# Substitutions in an antibody against a bacterial SnoaL-like protein

The target, a bacterial SnoaL-like domain-containing protein: MPSHSRDLVQHAWKEFASHDADRIAAVFTEDAEWLAPPGNATALALDCPSHLIGRQAIARFLAEDFPRLFVRDVTVTFHGFHADGDRVVVEETMTATLADGKHYANDYCLVFHLRDGLIHRVREYLDTARGHHMIFGSTA

The starting antibody Fv: VH: QVQLVQSGAEVKKPGASVKVSCKAFGYTSTDEKIHWVRQAPGQGLEWVGWIIPLDGITRYAQKFQGRVTMTRDTSISTAYMELSRLRSDDTAVYYCARRDPGSTYKSEYYWGQGTMVTVSS VL: DIQMTQSPSSVSASVGDRVTIACQASQSIRSFLNWYQQRPGKAPQLLIYKADNLQSGVPSRFSGSGSGTDFTLTINSLQPEDFATYYCQQYYFLTMTFGGGTKLEIK

Structure prediction before any mutation:
């Protein structure tokens, strides 16, 4: 049977896709943190922090800032949801069309830490070199 | 606390080139953008471009394409802006600036002290 | 590049007046716009971020509004220390471009 933690994270991902800040915020603890790699290309392109502190900051990023860069054709392909107690590891590939019309594809590993049925922390890992190349690299 | 320290004032003749430096103190990251902005005496702020020190990727304002080159030396945490074929209307204070990495949603920038470049015959 | 058009280029006003400054973007920048105050000989200082958010330490007589392409900075009850030049600046995507500035002079 899938764990309760796995089901919570799967539900949360549906809310992330809603672009509704209130729905997104509702799956996080008030003091939740999202830790992306420092200096990642997405944060640089958007002039946003790579470390988001508090559920309102996370919700604004996902609802307002993310769509500034990833403007259409956003598709997430899941390769695994691995739950162990209050931790869920998600492997996924995201593809999208960037604001400048370029194609984006990258692979992600996200570690979700749950507390009281809500997401308390997300640690985002990704290929930062590919991210820089795809977002900032020139097309010949 | 991040500080940006720029090279000193320069006087150049028309047709020459100038290279302004911007050294960062208080951080070691090479993947934050360094912006260059200039201001002619009595005039407004004008964005020149940016460089990402990590990989040297640049973006220049259209007005400066072909005359500006931005480079960096990550071993000394320094970014450079070189402007060629100088004209009298390039006389300005040149600022470097970078984003405040500690702010959650503030788009506040740390600014260098400015470098006066005077182009006169 | 996203062009920012700022008006008026200068304003003369008296202490206590309400002053408005307009900024227009050449394409939608949603709410990703800052307002700066610049005193002579100094680097610009942030007043308003993300169109309508007051920077810490900035007096409440300053306010910002707008989204999309049209934005306004308002100074209610103008004070002597408010005469300076004001700039809008967009940060929507990849560039940092400024309006031409509005010089506010006290009558």

Numbering is sequential along each chain and follows no antibody scheme. The target site combines hydrophobic L44 and F136, a loop carrying acidic D47, and a charged helical stretch including R60, E64, D65 and R68. Initially, the heavy chain covers the hydrophobic residues and the loop, while the light chain gathers around target R68.

All structures and binding changes here are computed from modelled interfaces, and none is measured. Each design is compared with the parent sequence, meaning the best design so far.

## Heavy-chain D31S/S103L with light-chain Y92D

What happens when one aspartate leaves, another arrives and a serine becomes leucine?

Prediction: Computed binding goes down. In the parent sequence, heavy-chain D31 rests against target G39, heavy-chain S103 grazes target P49, and light-chain Y92 holds target R68 through packing and a backbone hydrogen bond. The variant cannot be placed reliably, so its contacts cannot show which substitution is responsible.

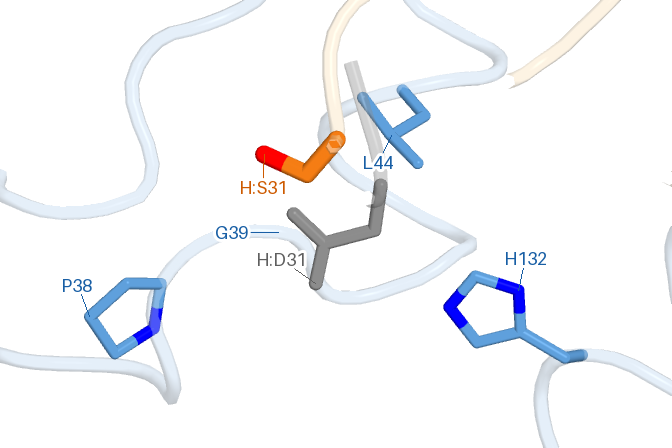
Heavy-chain D31S near target P38, G39, L44 and H132, with the old side chain gray, the new one orange and target residues blue. Here and below, any dashes link polar atoms that lie close in one sampled model; the description keeps to bonds found in a majority of the models.

## Heavy-chain I52L/D55I with light-chain F32L

How do aliphatic replacements fare at these three contact positions?

Prediction: The design is predicted to bind more weakly. Isoleucine cannot reproduce the side-chain hydrogen bonding of heavy-chain D55, which engages target H132. The other substitutions reshape heavy-chain I52, against target F136, and light-chain F32, against target R68. With no dependable model of the new complex, the cause remains open.

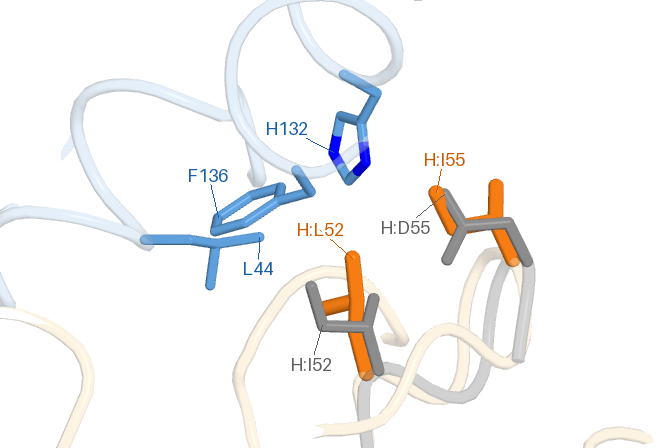
Heavy-chain I52L/D55I, overlaid on the parent pose, with target L44, H132 and F136.

## Heavy-chain I52Y

What does a tyrosine do in place of this CDR-H2 isoleucine?

Prediction: The modelled interaction gets stronger. Heavy-chain I52 lies against target F136, whereas tyrosine meets target P38, G39 and L44 and hydrogen-bonds to the G39 backbone. Its broad ring and polar tip plausibly suit this mix of hydrophobic surface and exposed backbone.

Neighbours adjust too: heavy-chain W50 reaches target L44 and heavy-chain D31 hydrogen-bonds to target S50, while heavy-chain D55 and I57 release target H132 and F136, respectively. This design becomes the parent sequence.

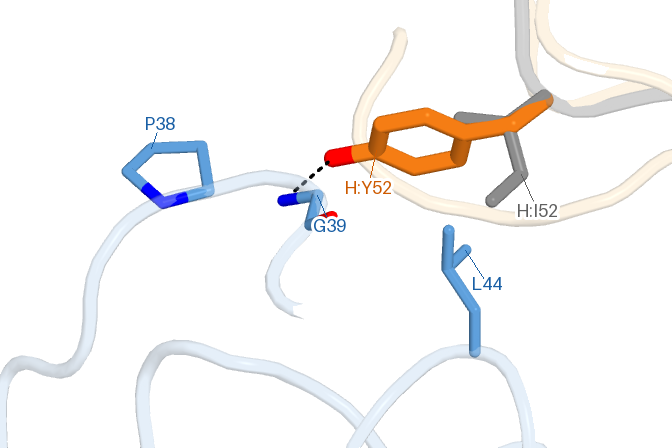
Heavy-chain I52Y with target P38, G39 and L44, the old binder superimposed on the new pose.

## Heavy-chain D55N

Does removing this negative charge matter?

Prediction: Computed binding stays about level. Heavy-chain D55 has no stable partner in the current parent sequence, and asparagine only brushes target G39, so the charge seems unimportant in this pose. Aspartate stays.

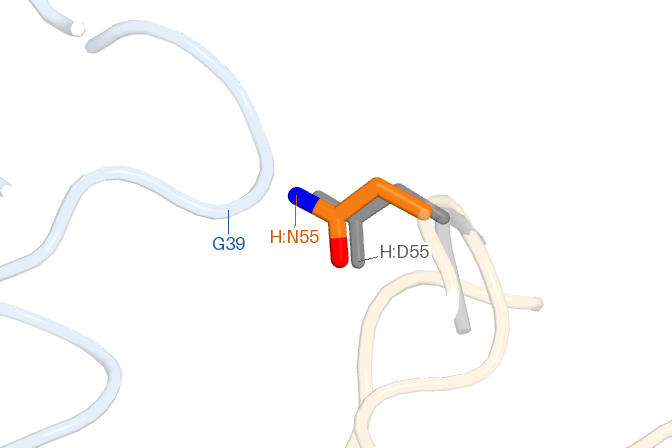
Heavy-chain D55N beside target G39.

## Heavy-chain R59M

What follows from exchanging arginine for a flexible hydrophobic side chain?

Prediction: There is no clear predicted gain or loss. Methionine settles against target F136, which arginine only skims, and heavy-chain D31 picks up target P38. The added packing apparently counts for little, and the substitution is not kept.

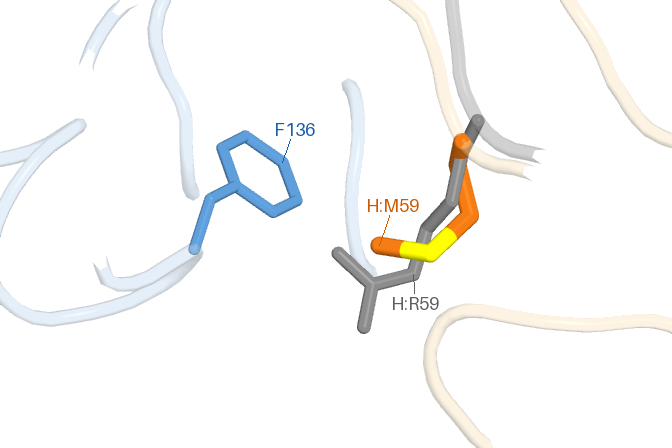
Heavy-chain R59M beside target F136.

## Heavy-chain H35D

How does the interface respond to aspartate in place of this histidine?

Prediction: The result is a large predicted loss. Heavy-chain H35 makes only marginal contact with target D47, yet the variant has no reliable binding orientation. Repulsion between neighbouring carboxylates is one possible cause, and disturbed support for the antibody's loops is another.

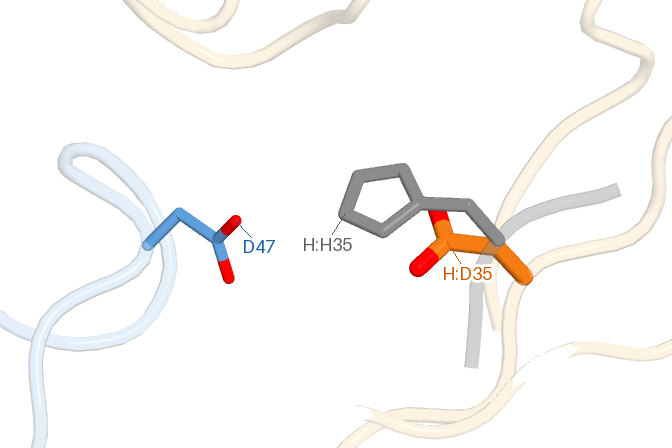
Heavy-chain H35D beside target D47.

## Light-chain Y91R

What does a positive charge do at this CDR-L3 position?

Prediction: The design roughly matches the parent sequence in silico. Arginine preserves the hydrogen bond from its own backbone to target R68, and adds a salt bridge to target D47 and a hydrogen bond to that residue's backbone. The cost of removing water from the charges may offset these additions. Tyrosine is retained.

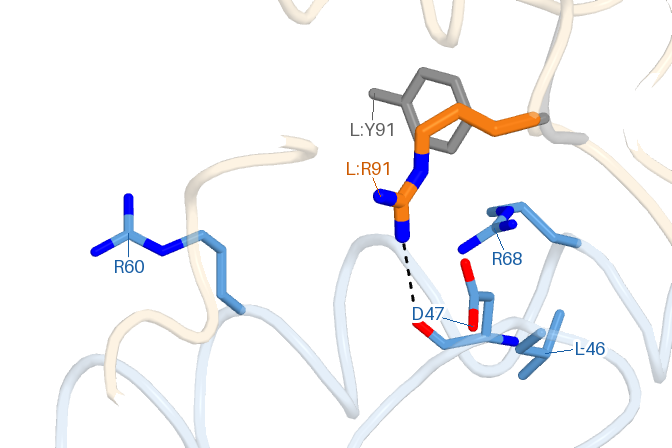
Light-chain Y91R among target L46, D47, R60 and R68.

## Heavy-chain Y105V

Can a small valine stand in for this CDR-H3 tyrosine?

Prediction: The modelled interaction is essentially unchanged. Heavy-chain Y105 leans on target R60, while valine hardly reaches it, suggesting that the ring contributes little in this pose. The parent sequence stands.

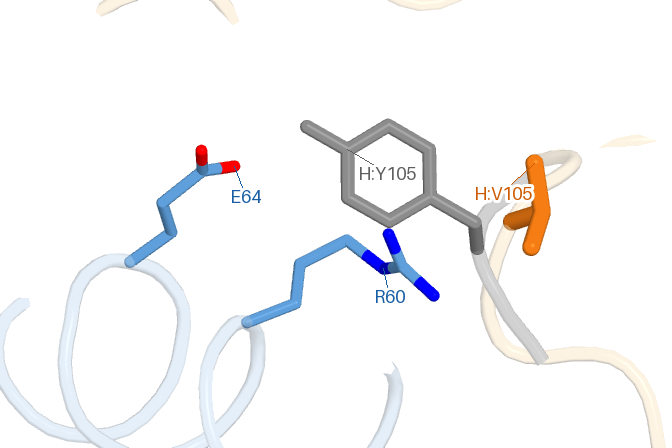
Heavy-chain Y105V near target R60 and E64.

## Heavy-chain Y105I

And what of isoleucine, one carbon larger than valine?

Prediction: Computed binding again holds steady. Isoleucine also just grazes target R60, while heavy-chain D31 gains contact with target P38. The position appears tolerant of either branched side chain, but neither is carried forward.

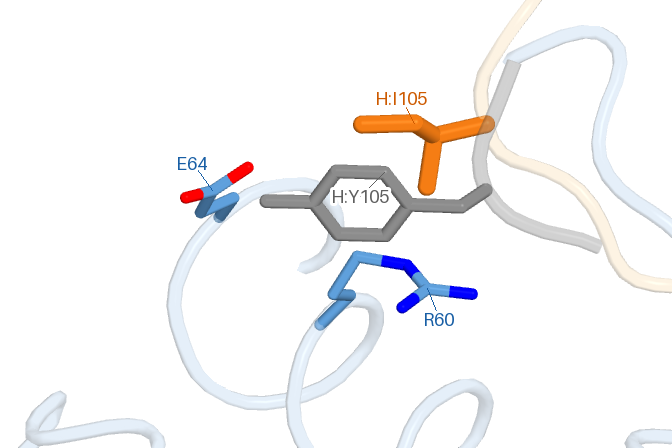
Heavy-chain Y105I near target R60 and E64.

## Light-chain Y91E

How does glutamate compare with tyrosine here?

Prediction: It underperforms in silico. The backbone hydrogen bond to target R68 survives, but the new carboxylate sits close to target D47. Since neutral tyrosine and positive arginine do about equally well, charge repulsion is a likelier explanation than loss of the ring.

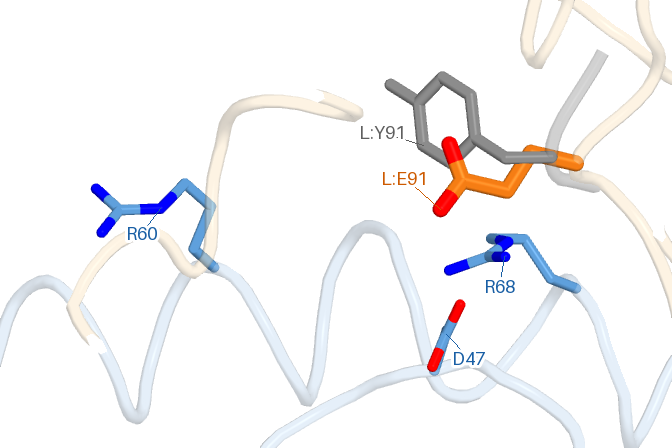
Light-chain Y91E among target D47, R60 and R68.

## Light-chain F32L

What does this aromatic-to-aliphatic substitution do alone?

Prediction: The modelled interaction gets weaker. Both phenylalanine and leucine lie against target R68, so the contacts alone do not explain the loss. A flat ring may fit alongside arginine better than a branched side chain does.

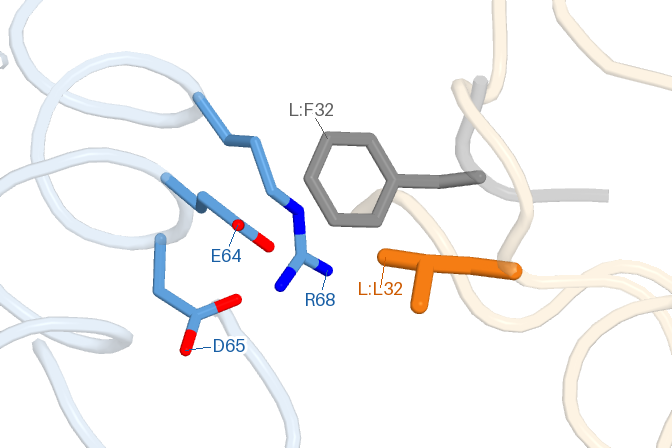
Light-chain F32L near target E64, D65 and R68.

## Light-chain F32E

What if the same position becomes acidic?

Prediction: The design is predicted to bind about as tightly as the parent sequence. Glutamate maintains packing with target R68 but approaches the like-charged target D65. Meanwhile, heavy-chain Y105 gains contact with target C48 and P49 and a hydrogen bond to target D65, which may compensate. A ring therefore seems dispensable in some arrangements, although phenylalanine stays.

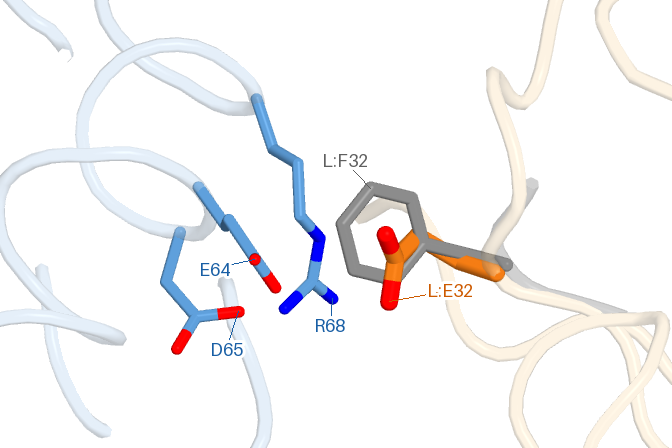
Light-chain F32E near target E64, D65 and R68.

## Heavy-chain R59W with light-chain K50Y/Y92D

What comes of making two basic residues aromatic and one aromatic residue acidic?

Prediction: Computed binding goes down sharply, and no trustworthy pose emerges. Tyrosine cannot form the salt bridge between light-chain K50 and target E64, and light-chain Y92D removes a ring from beside target R68. Heavy-chain R59W adds bulk near target F136. Both designs containing light-chain Y92D lose ground, but neither isolates it.

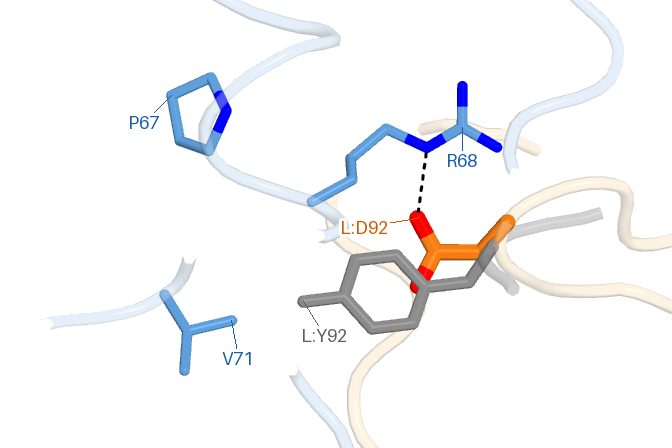
Light-chain Y92D near target P67, R68 and V71.

## Heavy-chain I57V

Does trimming one carbon from this CDR-H2 residue make a difference?

Prediction: Modelled binding hardly moves. Valine sits against target H132, which isoleucine scarcely meets, but this small adjustment brings no evident benefit. The parent sequence still carries only heavy-chain I52Y.

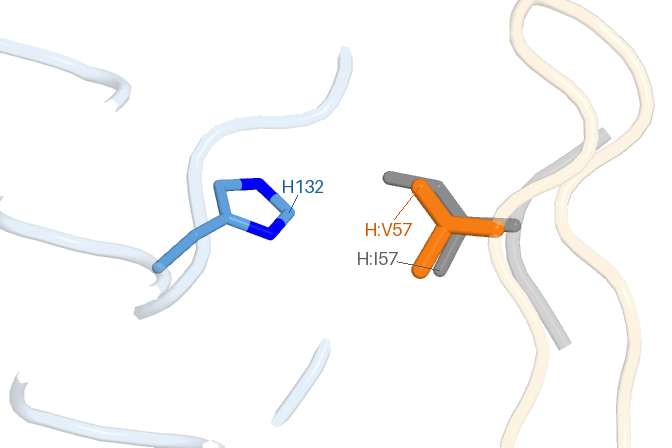
Heavy-chain I57V beside target H132.

## Heavy-chain K33Q/Y52I/I57V

What happens when that valine is combined with glutamine at position 33 and the original isoleucine at 52?

Prediction: The design is predicted to bind far more tightly, and its pose shifts. Heavy-chain K33 forms a salt bridge with target D47 and a hydrogen bond to the target L44 backbone. Glutamine gives up the salt bridge but hydrogen-bonds to the backbones of target L44 and A45, while its own backbone bonds to target D47. An amide, able both to donate and to accept hydrogen bonds, may suit this stretch of backbone well.

Heavy-chain I52 leaves target P38 and G39 and contacts target L44 and F136, and heavy-chain V57 joins it at F136. Heavy-chain L54 meets target L44, and heavy-chain D55 regains its hydrogen bond to target H132. In exchange, heavy-chain W50 loses its packing and heavy-chain D31 its bond to target S50.

Valine alone is neutral, and tyrosine beats isoleucine in the earlier background, which hints at a role for glutamine. However, K33Q is not tested alone, so the gain belongs to the combination. This design becomes the parent sequence.

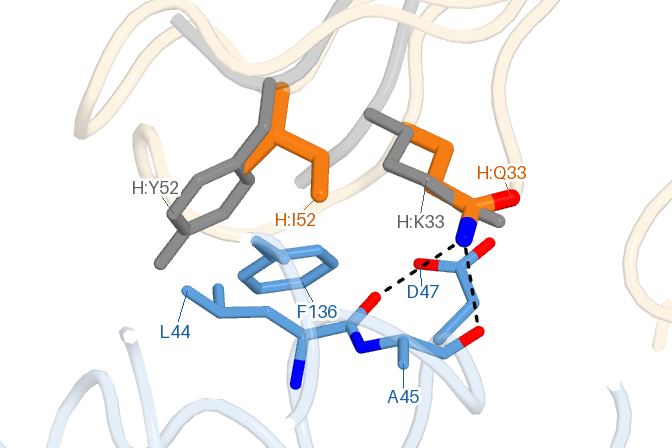
Heavy-chain K33Q/Y52I with target L44, A45, D47 and F136, the old binder superimposed on the new pose.

## Heavy-chain E32R

What does reversing this CDR-H1 charge do?

Prediction: Computed binding goes up. Glutamate is only in glancing contact with target D47, whereas arginine lies against target D47 and P49. No salt bridge is modelled, so the benefit probably reflects added packing and a more compatible charge near the aspartate. The substitution is kept.

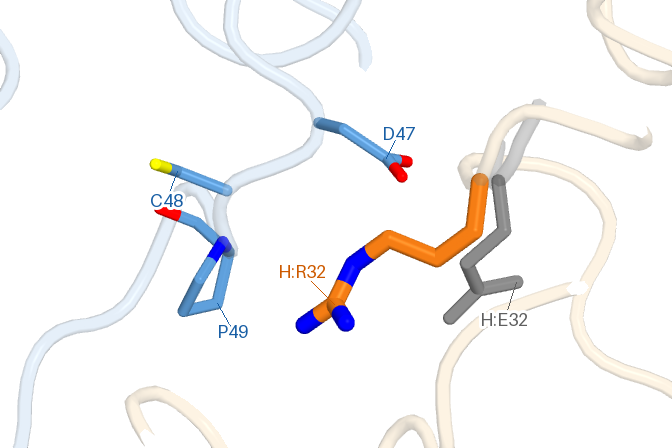
Heavy-chain E32R beside target D47, C48 and P49.

## What this target wants from a binder

The best design overall carries heavy-chain E32R/K33Q/I57V, with position 52 back to isoleucine. It far outperforms the starting antibody in silico, and its interface is modelled with confidence.

Its sequence: VH: QVQLVQSGAEVKKPGASVKVSCKAFGYTSTDRQIHWVRQAPGQGLEWVGWIIPLDGVTRYAQKFQGRVTMTRDTSISTAYMELSRLRSDDTAVYYCARRDPGSTYKSEYYWGQGTMVTVSS VL: DIQMTQSPSSVSASVGDRVTIACQASQSIRSFLNWYQQRPGKAPQLLIYKADNLQSGVPSRFSGSGSGTDFTLTINSLQPEDFATYYCQQYYFLTMTFGGGTKLEIK

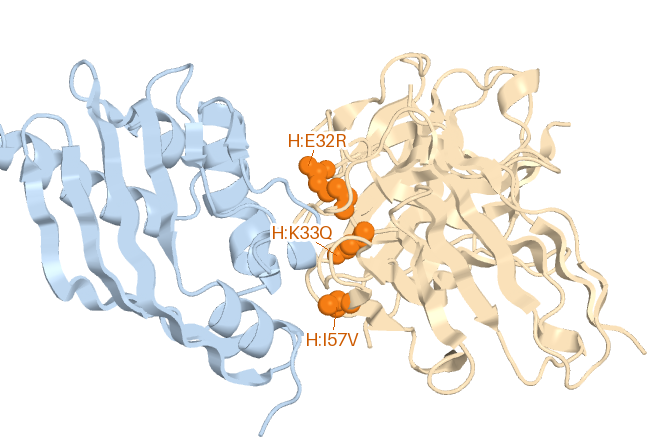
The whole final complex, with the target pale blue, the binder pale orange and side chains that differ from the start as orange spheres.

Along target L44 to P49, the predictions favor a long, positive side chain at heavy-chain 32. They also favor a hydrogen-bonding amide at heavy-chain 33 in combination with branched hydrophobic residues at 52 and 57. In that arrangement, heavy-chain I52, L54 and V57 cover target L44 and F136, and heavy-chain D55 bonds to target H132.

On the charged helical stretch, the favored design keeps light-chain F32, Y92 and L94 against target R68 and pairs light-chain K50 with target E64. Heavy-chain Y105 contacts target A57, R60 and F61, although smaller residues are tolerated in the earlier pose.

The predictions argue against acidic side chains near target D47, particularly at heavy-chain 35 and light-chain 91, and against leucine at light-chain 32. The combinations containing light-chain Y92D also call for caution. Extra contacts, even a new salt bridge, do not by themselves ensure a predicted gain.